# Side-chain choices in a minibinder against FlgN

The target is the flagellar protein FlgN, or possibly one domain of it, and the binder is a 70-residue minibinder. All structures and outcomes described here are model predictions, and none comes from an experiment.

Target sequence: MSVKIIIEELHRLYGLHEQLLKLSKDKTEMLKSNEIDALSEVLNLEQKYIQAISQLEEKRIEATVQFLQSDQSPTITACIEKAEGKDQKELISLYEKLNGIMVELKDVNELNKQLIQQSLQFISLTFDLVNPNKENMNYGQNGLESSKPKQQRALFDSKA

Starting binder sequence: MTKEEQIEALKREGRALIAKWESFDQQAEESLVANGGYLTPRYIKLPLLFDQTYVKFVRIHDRVLKIANS

Backbone model:
């Protein structure tokens, strides 16, 4: 009986992780298109799934402690070692599925991190350019910020 | 508070968010290695916190641009 509860909880955990993976792929598209408000809404939904995963993992740990009759290292692998027959095979399958989807999730999150790093580098450069002191624009030569010059300047100066 | 003072305060906040973001990046990699690929509930939250920090940074940058152009 108690191993059946663990198996049911692992199935639900896998389904919630599938939803996280879908959201992480949606983030990739929103990062590419610079849709910050849409990204913020996806993050709100992601937080709800993470909360559901956390609550369900607490239940799985409690059921595991009861099944193993021990609260030391209540892991899925410890359940696999104690379980037998069909239940053991199903636990092995779910453990492998969970690890597989976690690798997929890691790969998508790494892509999203790289897109964010790219964006942060660009934004950091514009941070340093924004309005440092317009009265010093006459540094060196006037008027040529194109491919090189440091001229961007007086044409848009509104301090008068 | 002057326009320049507001811009510099926002830039300081933006740099602090970048530093916090980089701290999360290091922690996420260490967590995945330690858990053999299965994420613990604690480290499932790191991507969320990472992306929330990025959204805050972009919004701070938008405010800096608005102040600079006003």

## The site

The binder lays two helices against a largely helical surface of FlgN. One stretch of the target presents the hydrophobic residues Ile116, Leu120, Ile123 and Phe127, met by binder Trp21, Tyr54, Phe57 and His61. Another presents Ile36, Leu39, Leu43, Ile50 and Ile53 to binder helix 2. Target Lys27, Asp37 and Lys113 form salt bridges with binder Asp51, Arg59 and Asp25, respectively.

Each design makes one mutation in the parent, meaning the best design so far, and is compared with it.

## Design 1: K11L

K11L, in helix 1, is predicted to be neutral. Binder Lys11 lies against target Phe127 and hydrogen-bonds to its backbone. Leucine cannot make that bond, but it stays on Phe127 and reaches target Met137 and Tyr139, so added packing may offset the loss. The parent keeps Lys11.

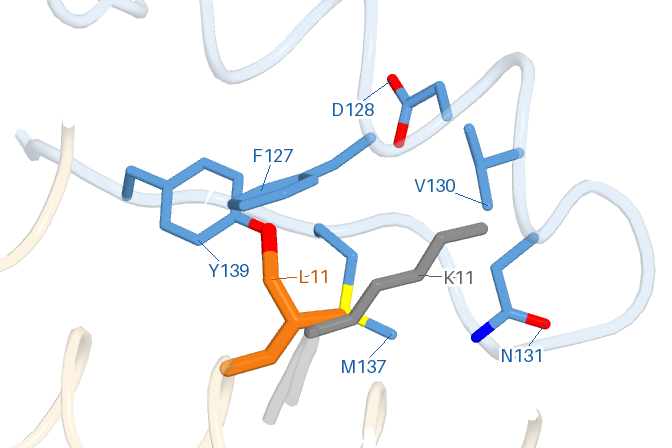
K11L is shown near target Phe127, Met137 and Tyr139, with the old side chain gray, the new one orange and target residues blue. In every panel, a dashed line is a polar contact in that particular model; some don't hold up in repeat predictions, and the text doesn't count them.

## Design 2: I44H

Computed binding goes up with I44H, in helix 2. Isoleucine rests against target Ile50 and Ile53. Histidine keeps both contacts, adds target Leu20 and hydrogen-bonds to target His17. A ring that can both pack and hydrogen-bond plausibly suits this mixed patch. The pose also shifts, bringing binder Tyr38 to target Glu57 and Met102, so the gain may not be wholly local. This design becomes the parent.

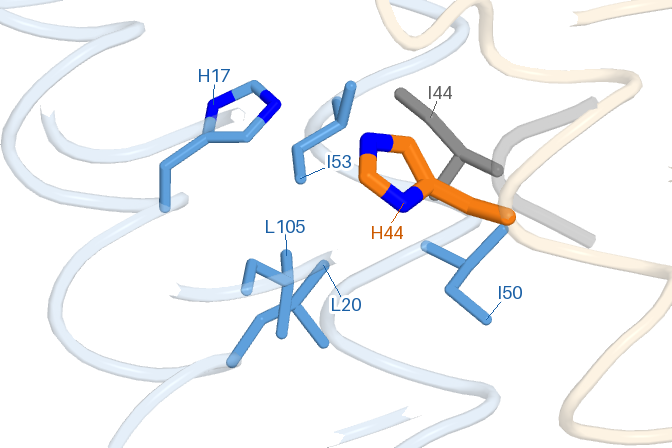
I44H is shown with target His17, Leu20, Ile50 and Ile53.

## Design 3: F57I

F57I, in helix 2, is expected to enhance affinity. Phenylalanine contacts target Leu120, Ile123 and Phe127, whereas the smaller isoleucine reaches only Leu120 and Ile123. The binder resettles, and its Arg15, Ile18 and Trp21 pick up target Phe127, Ser124 and Lys113, respectively, although binder Leu32 and Tyr38 lose contacts. Removing the bulky ring may let helix 1 sit better. The mutation is carried forward with I44H.

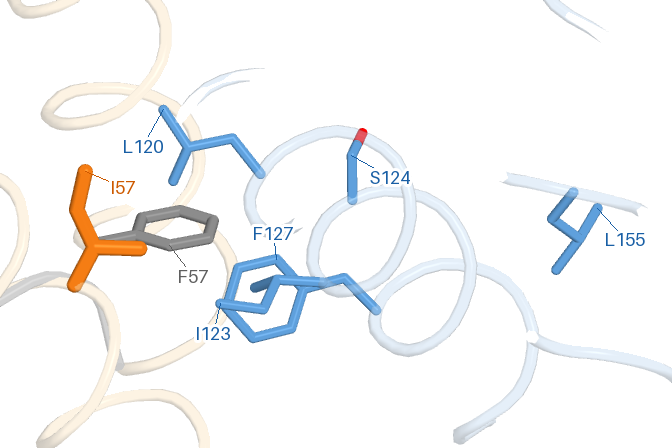
F57I appears beside target Leu120, Ile123, Ser124 and Phe127.

## Design 4: I7S

With I7S, in helix 1, predicted affinity is about the same. Isoleucine only grazes target Val130, and serine sits against target Pro132 in the same loop. The larger side chain seems to have little packing to lose here. The parent retains Ile7.

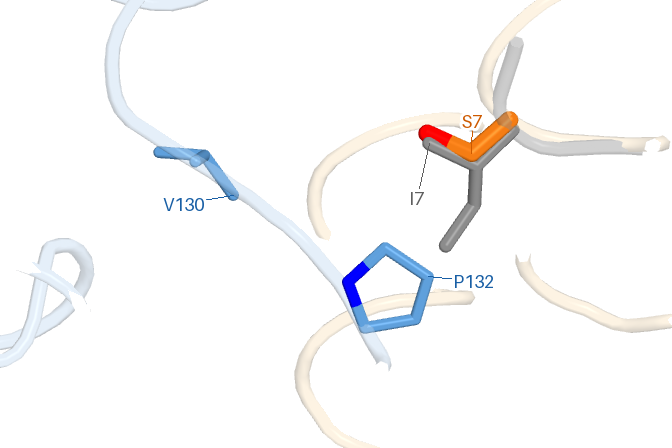
I7S is drawn with target Val130 and Pro132.

## Design 5: L65F

The predicted effect of L65F, late in helix 2, is negligible. Leucine makes marginal contact with target Val130, and phenylalanine finds no lasting partner. Extra hydrophobic surface generally helps only when it is buried. Leu65 stays in the parent.

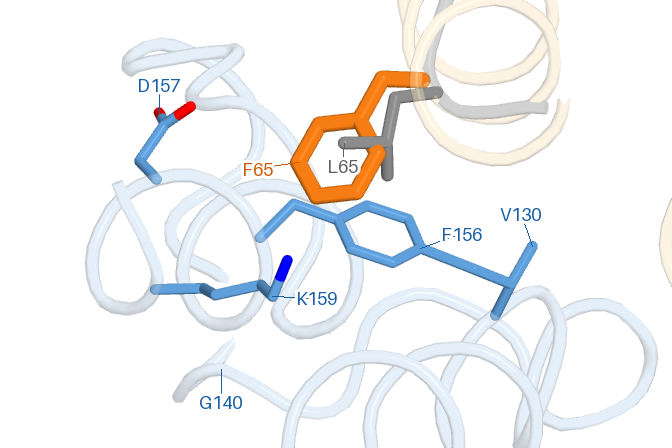
L65F is shown with target Val130, Gly140 and Phe156.

## Design 6: I18F

Computed binding goes down with I18F, in helix 1. Isoleucine lies against target Ser124 and Phe127, while phenylalanine contacts target Leu120 and Phe156 instead. The pose shifts, and binder Arg15 loses both its packing on target Phe127 and its salt bridge to target Asp128. The ring is probably too bulky for the parent's arrangement, and the mutation is dropped.

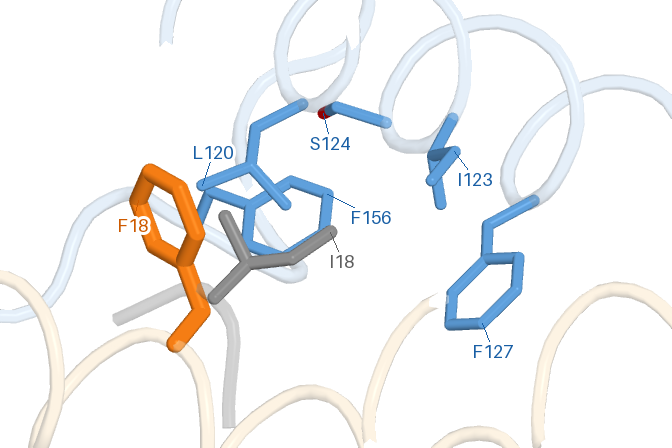
I18F appears among target Leu120, Ser124, Phe127 and Phe156.

## Design 7: E4H

E4H, early in helix 1, leaves computed binding essentially unchanged. Glutamate and histidine both rest on target Pro132, which suggests that this contact does not depend on a negative charge. The parent keeps Glu4.

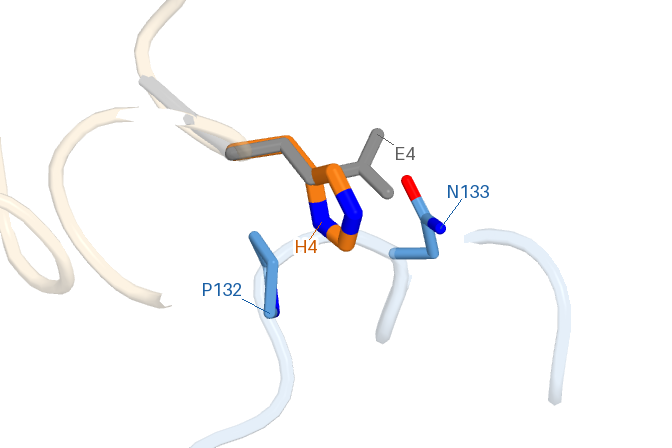
E4H is drawn beside target Pro132 and Asn133.

## Design 8: P47V

Predicted affinity is higher with P47V, in helix 2. Proline sits against target Asn109, whereas valine only brushes Asn109 and target Lys27, so the local contacts do not explain the gain. Proline lacks the backbone NH used in helical hydrogen bonds, and replacing it may steady the helix.

Elsewhere, binder Leu32 regains target Lys106, and binder Tyr38 hydrogen-bonds to target Glu57 and contacts target Met102. Binder His44 leaves Met102, and binder Ile18 leaves target Ser124. The new parent carries I44H, F57I and P47V.

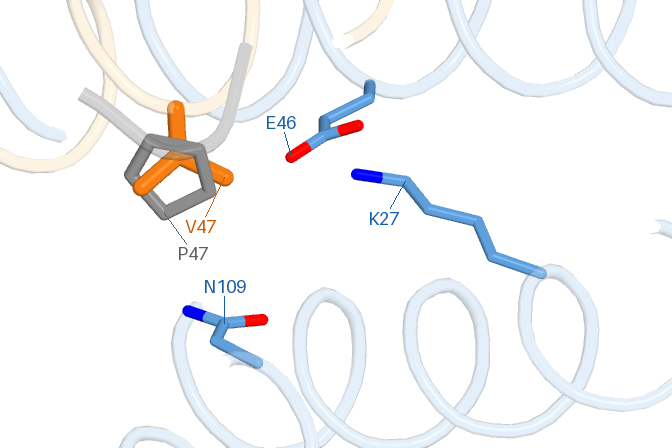
P47V is shown with target Lys27, Glu46 and Asn109.

## Design 9: L48Q

L48Q, in helix 2, is predicted to be neutral. Leucine contacts target Leu43, Gln47 and Ile50. Glutamine still lies along Gln47 and Ile50, and its amide hydrogen-bonds to the backbone of Leu43, apparently an even trade for the lost packing. The parent retains Leu48.

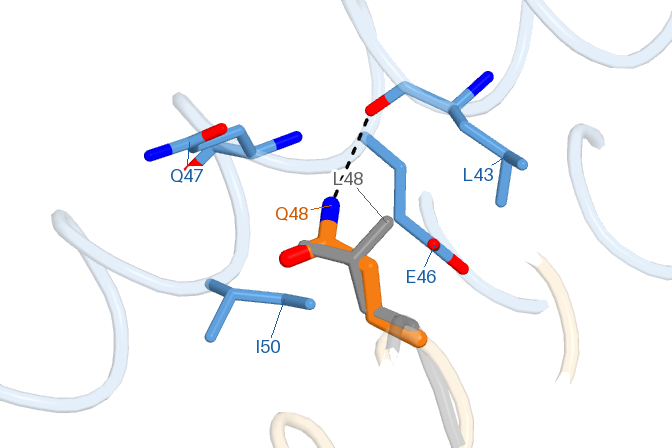
L48Q appears with target Leu43, Gln47 and Ile50.

## Design 10: R59H

Computed binding holds steady with R59H, in helix 2. Arginine leans on target Ile36 and forms a salt bridge with target Asp37, while the shorter histidine scarcely reaches either. The bridge may therefore contribute little, as is common when water competes for the charges. The mutation is not carried forward.

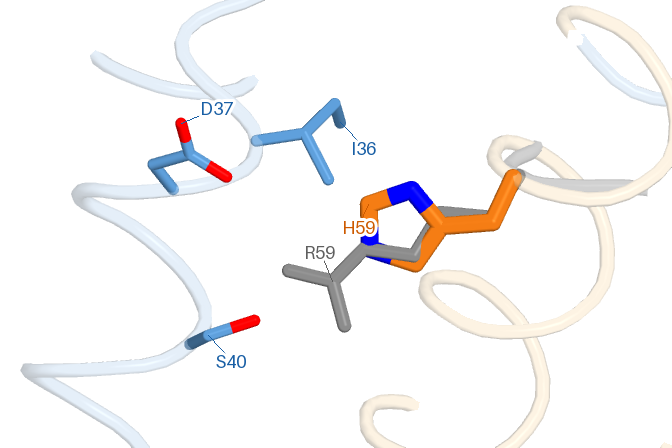
R59H is drawn near target Ile36, Asp37 and Ser40.

## Design 11: D25L

D25L, in helix 1, is expected to leave affinity about where it is. Aspartate both touches target Lys113 and pairs with its charge. Leucine keeps only the packing, and contact with the lysine's hydrocarbon stem may make up for the salt bridge. Asp25 stays in the parent.

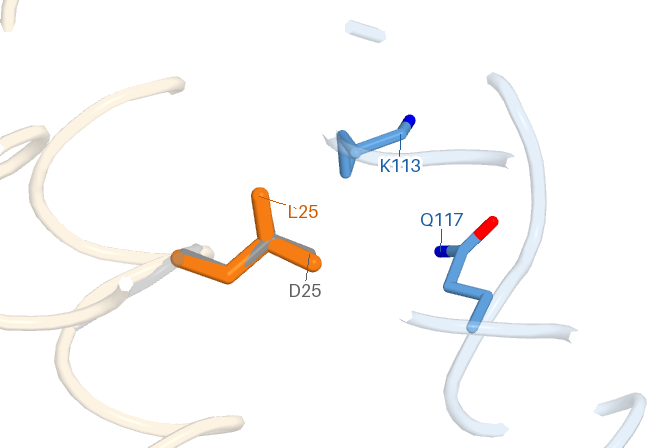
D25L is shown beside target Lys113 and Gln117.

## Design 12: I18L

The predicted effect of I18L, in helix 1, is neutral. The side chain trades target Phe127 for target Leu120, and binder Arg15 also comes off Phe127. Both changes occur with I18F too, but leucine preserves the pose and the salt bridge from Arg15 to target Asp128. This points to the shifted pose or the broken bridge as the likelier cost of phenylalanine. The parent keeps Ile18.

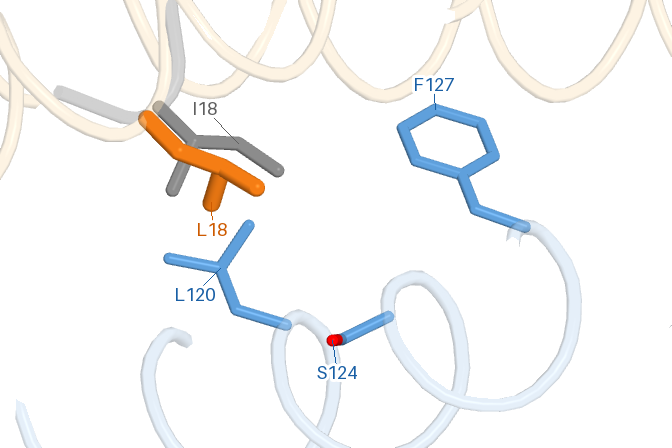
I18L appears with target Leu120, Ser124 and Phe127.

## Design 13: H61Y

Predicted affinity is little changed by H61Y, in helix 2. Both rings sit against target Phe122, Ile123 and Phe127. Histidine hydrogen-bonds to target Thr126, whereas tyrosine simply packs against it, so the shared ring contacts may matter more than the bond. The parent retains His61.

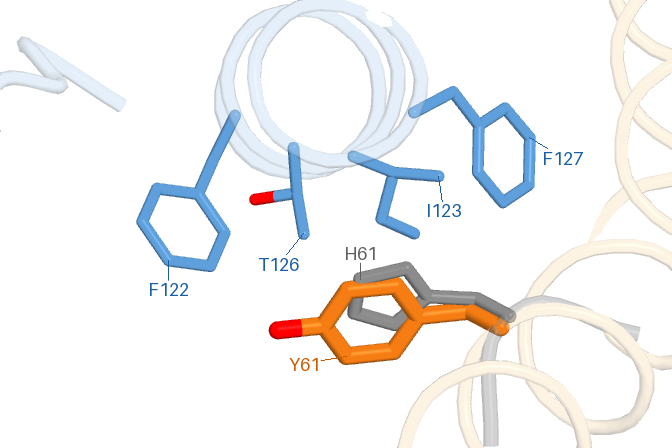
H61Y is drawn among target Phe122, Ile123, Thr126 and Phe127.

## Design 14: V64F

V64F, in helix 2, makes no clear difference to computed binding. Valine contacts target Val130, and phenylalanine extends to target Thr126 and Phe127 as well. The contacts do not reveal why this broader footprint brings no gain. Val64 stays in the parent.

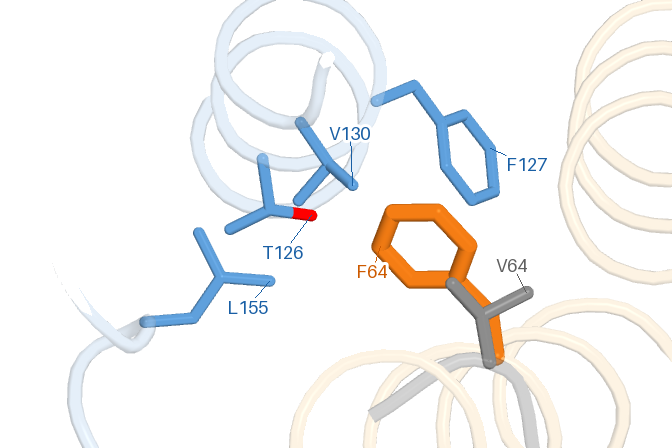
V64F is shown with target Thr126, Phe127 and Val130.

## Design 15: L65D

L65D, in helix 2, is predicted to be neutral. Leucine's faint contact with target Val130 disappears, aspartate makes no consistent contact, and binder Glu8 leaves target Pro132. Since both an aromatic and a charged replacement are tolerated, position 65 probably lies outside the working interface. The parent is unchanged.

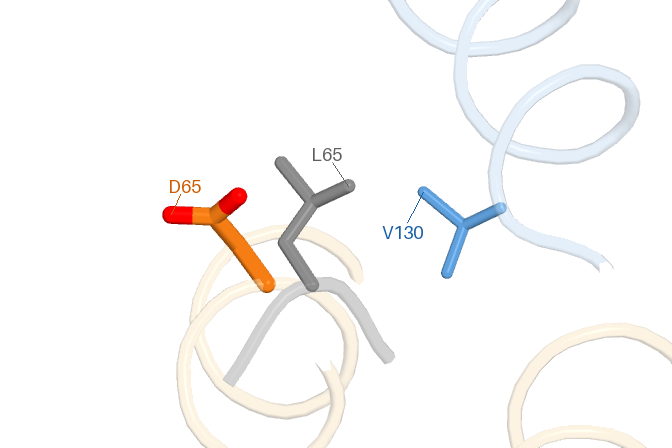
L65D is drawn with target Val130.

## Design 16: P41N

Computed binding stays level with P41N, at the start of helix 2. Proline touches target Ser54 and Glu57, while asparagine keeps only Ser54, and binder His44 loses target Ile53. Proline is easily accommodated in a helix's first turn, which may be why replacing it here lacks the benefit seen at position 47. The parent keeps Pro41.

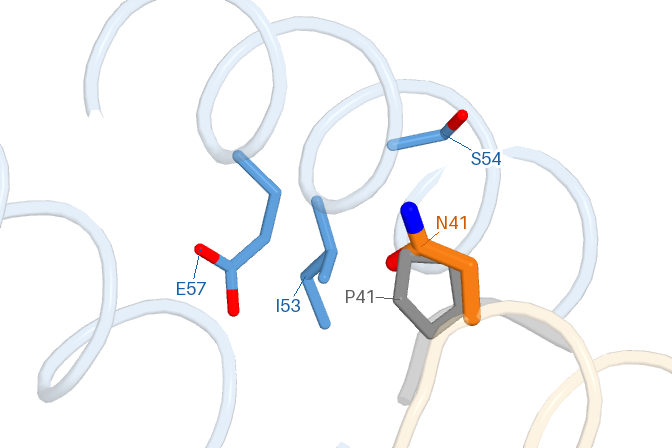
P41N appears near target Ile53, Ser54 and Glu57.

## Design 17: I57A

I57A, in helix 2, has no appreciable predicted effect. Isoleucine fits against target Leu120 and Ile123, which alanine hardly reaches, and binder Ile18 regains target Ser124. Because alanine does about as well, the earlier gain from F57I probably comes from removing the ring more than from isoleucine's own packing. The parent retains Ile57.

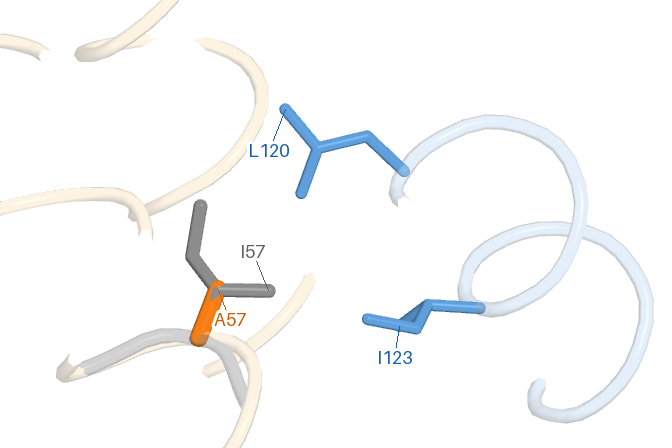
I57A is shown beside target Leu120 and Ile123.

## Design 18: D51L

With D51L, in helix 2, expected affinity is similar to the parent's. Aspartate touches target Leu43 and forms a salt bridge with target Lys27, but it also lies near the negative charge of target Glu46. Leucine removes attraction and repulsion alike and packs against target Lys27, Leu43 and Ile116. These changes may roughly cancel. Asp51 stays in the parent.

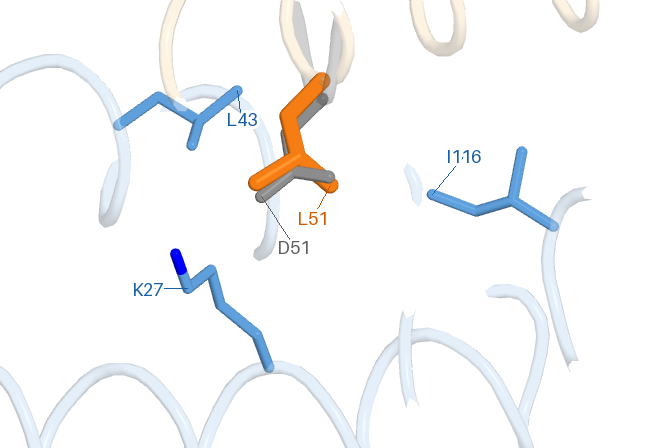
D51L is drawn with target Lys27, Leu43 and Ile116.

## Design 19: P41K

The predicted effect of P41K, in helix 2, is neutral. Like asparagine, lysine keeps proline's contact with target Ser54 and loses the one with target Glu57. Despite the opposite charges, no salt bridge to Glu57 appears. The mutation is not carried forward.

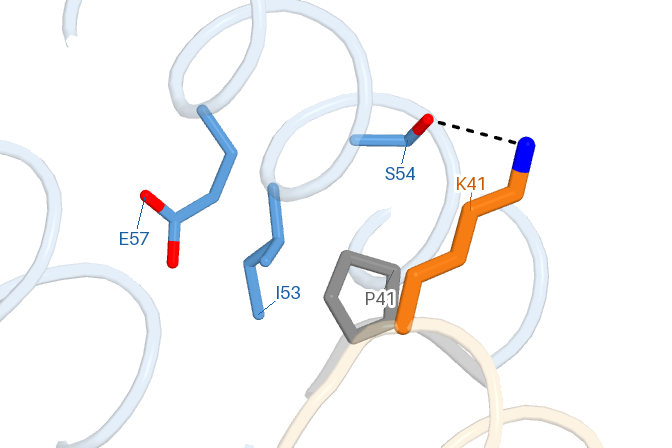
P41K appears with target Ile53, Ser54 and Glu57.

## The best design: I44H, P47V and F57I

Design 8 is the best overall, and its predicted binding is far better than that of the starting binder.

Final binder sequence: MTKEEQIEALKREGRALIAKWESFDQQAEESLVANGGYLTPRYHKLVLLFDQTYVKIVRIHDRVLKIANS

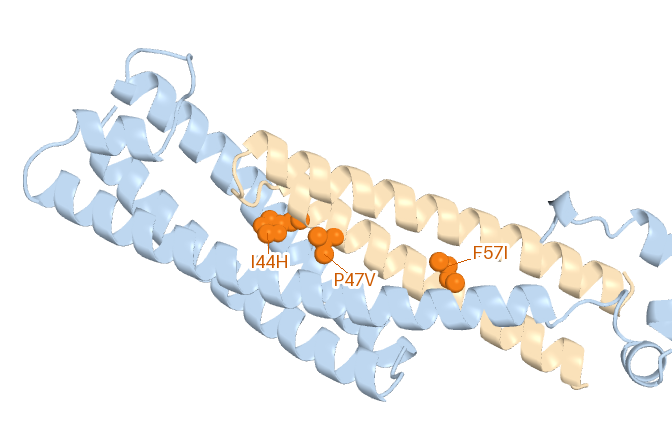
The whole final complex is shown with the target pale blue, the binder pale orange and the side chains changed by I44H, P47V and F57I as orange spheres.

## What FlgN wants from a binder

The predictions favor covering both hydrophobic stretches of the target. Binder Trp21, Tyr54 and His61 place rings along the stretch from target Ile116 to Phe127, while binder His44, Leu48, Val55 and Val58 follow the stretch from target Ile36 to Ile53. Trp21, Tyr54 and these valines are never mutated, so their importance is inferred from contacts alone.

At binder position 44, the predictions prefer histidine, which packs while hydrogen-bonding to target His17. They favor valine over proline at position 47, a smaller side chain such as isoleucine or alanine at 57, and an aliphatic one such as isoleucine or leucine at 18. The salt bridges at binder positions 25, 51 and 59 can each be given up singly at little computed cost, and positions 4, 7, 41, 64 and 65 tolerate the replacements tried.

The choices the predictions argue against are phenylalanine at binder positions 18 and 57, facing target Leu120, and proline within helix 2 at position 47.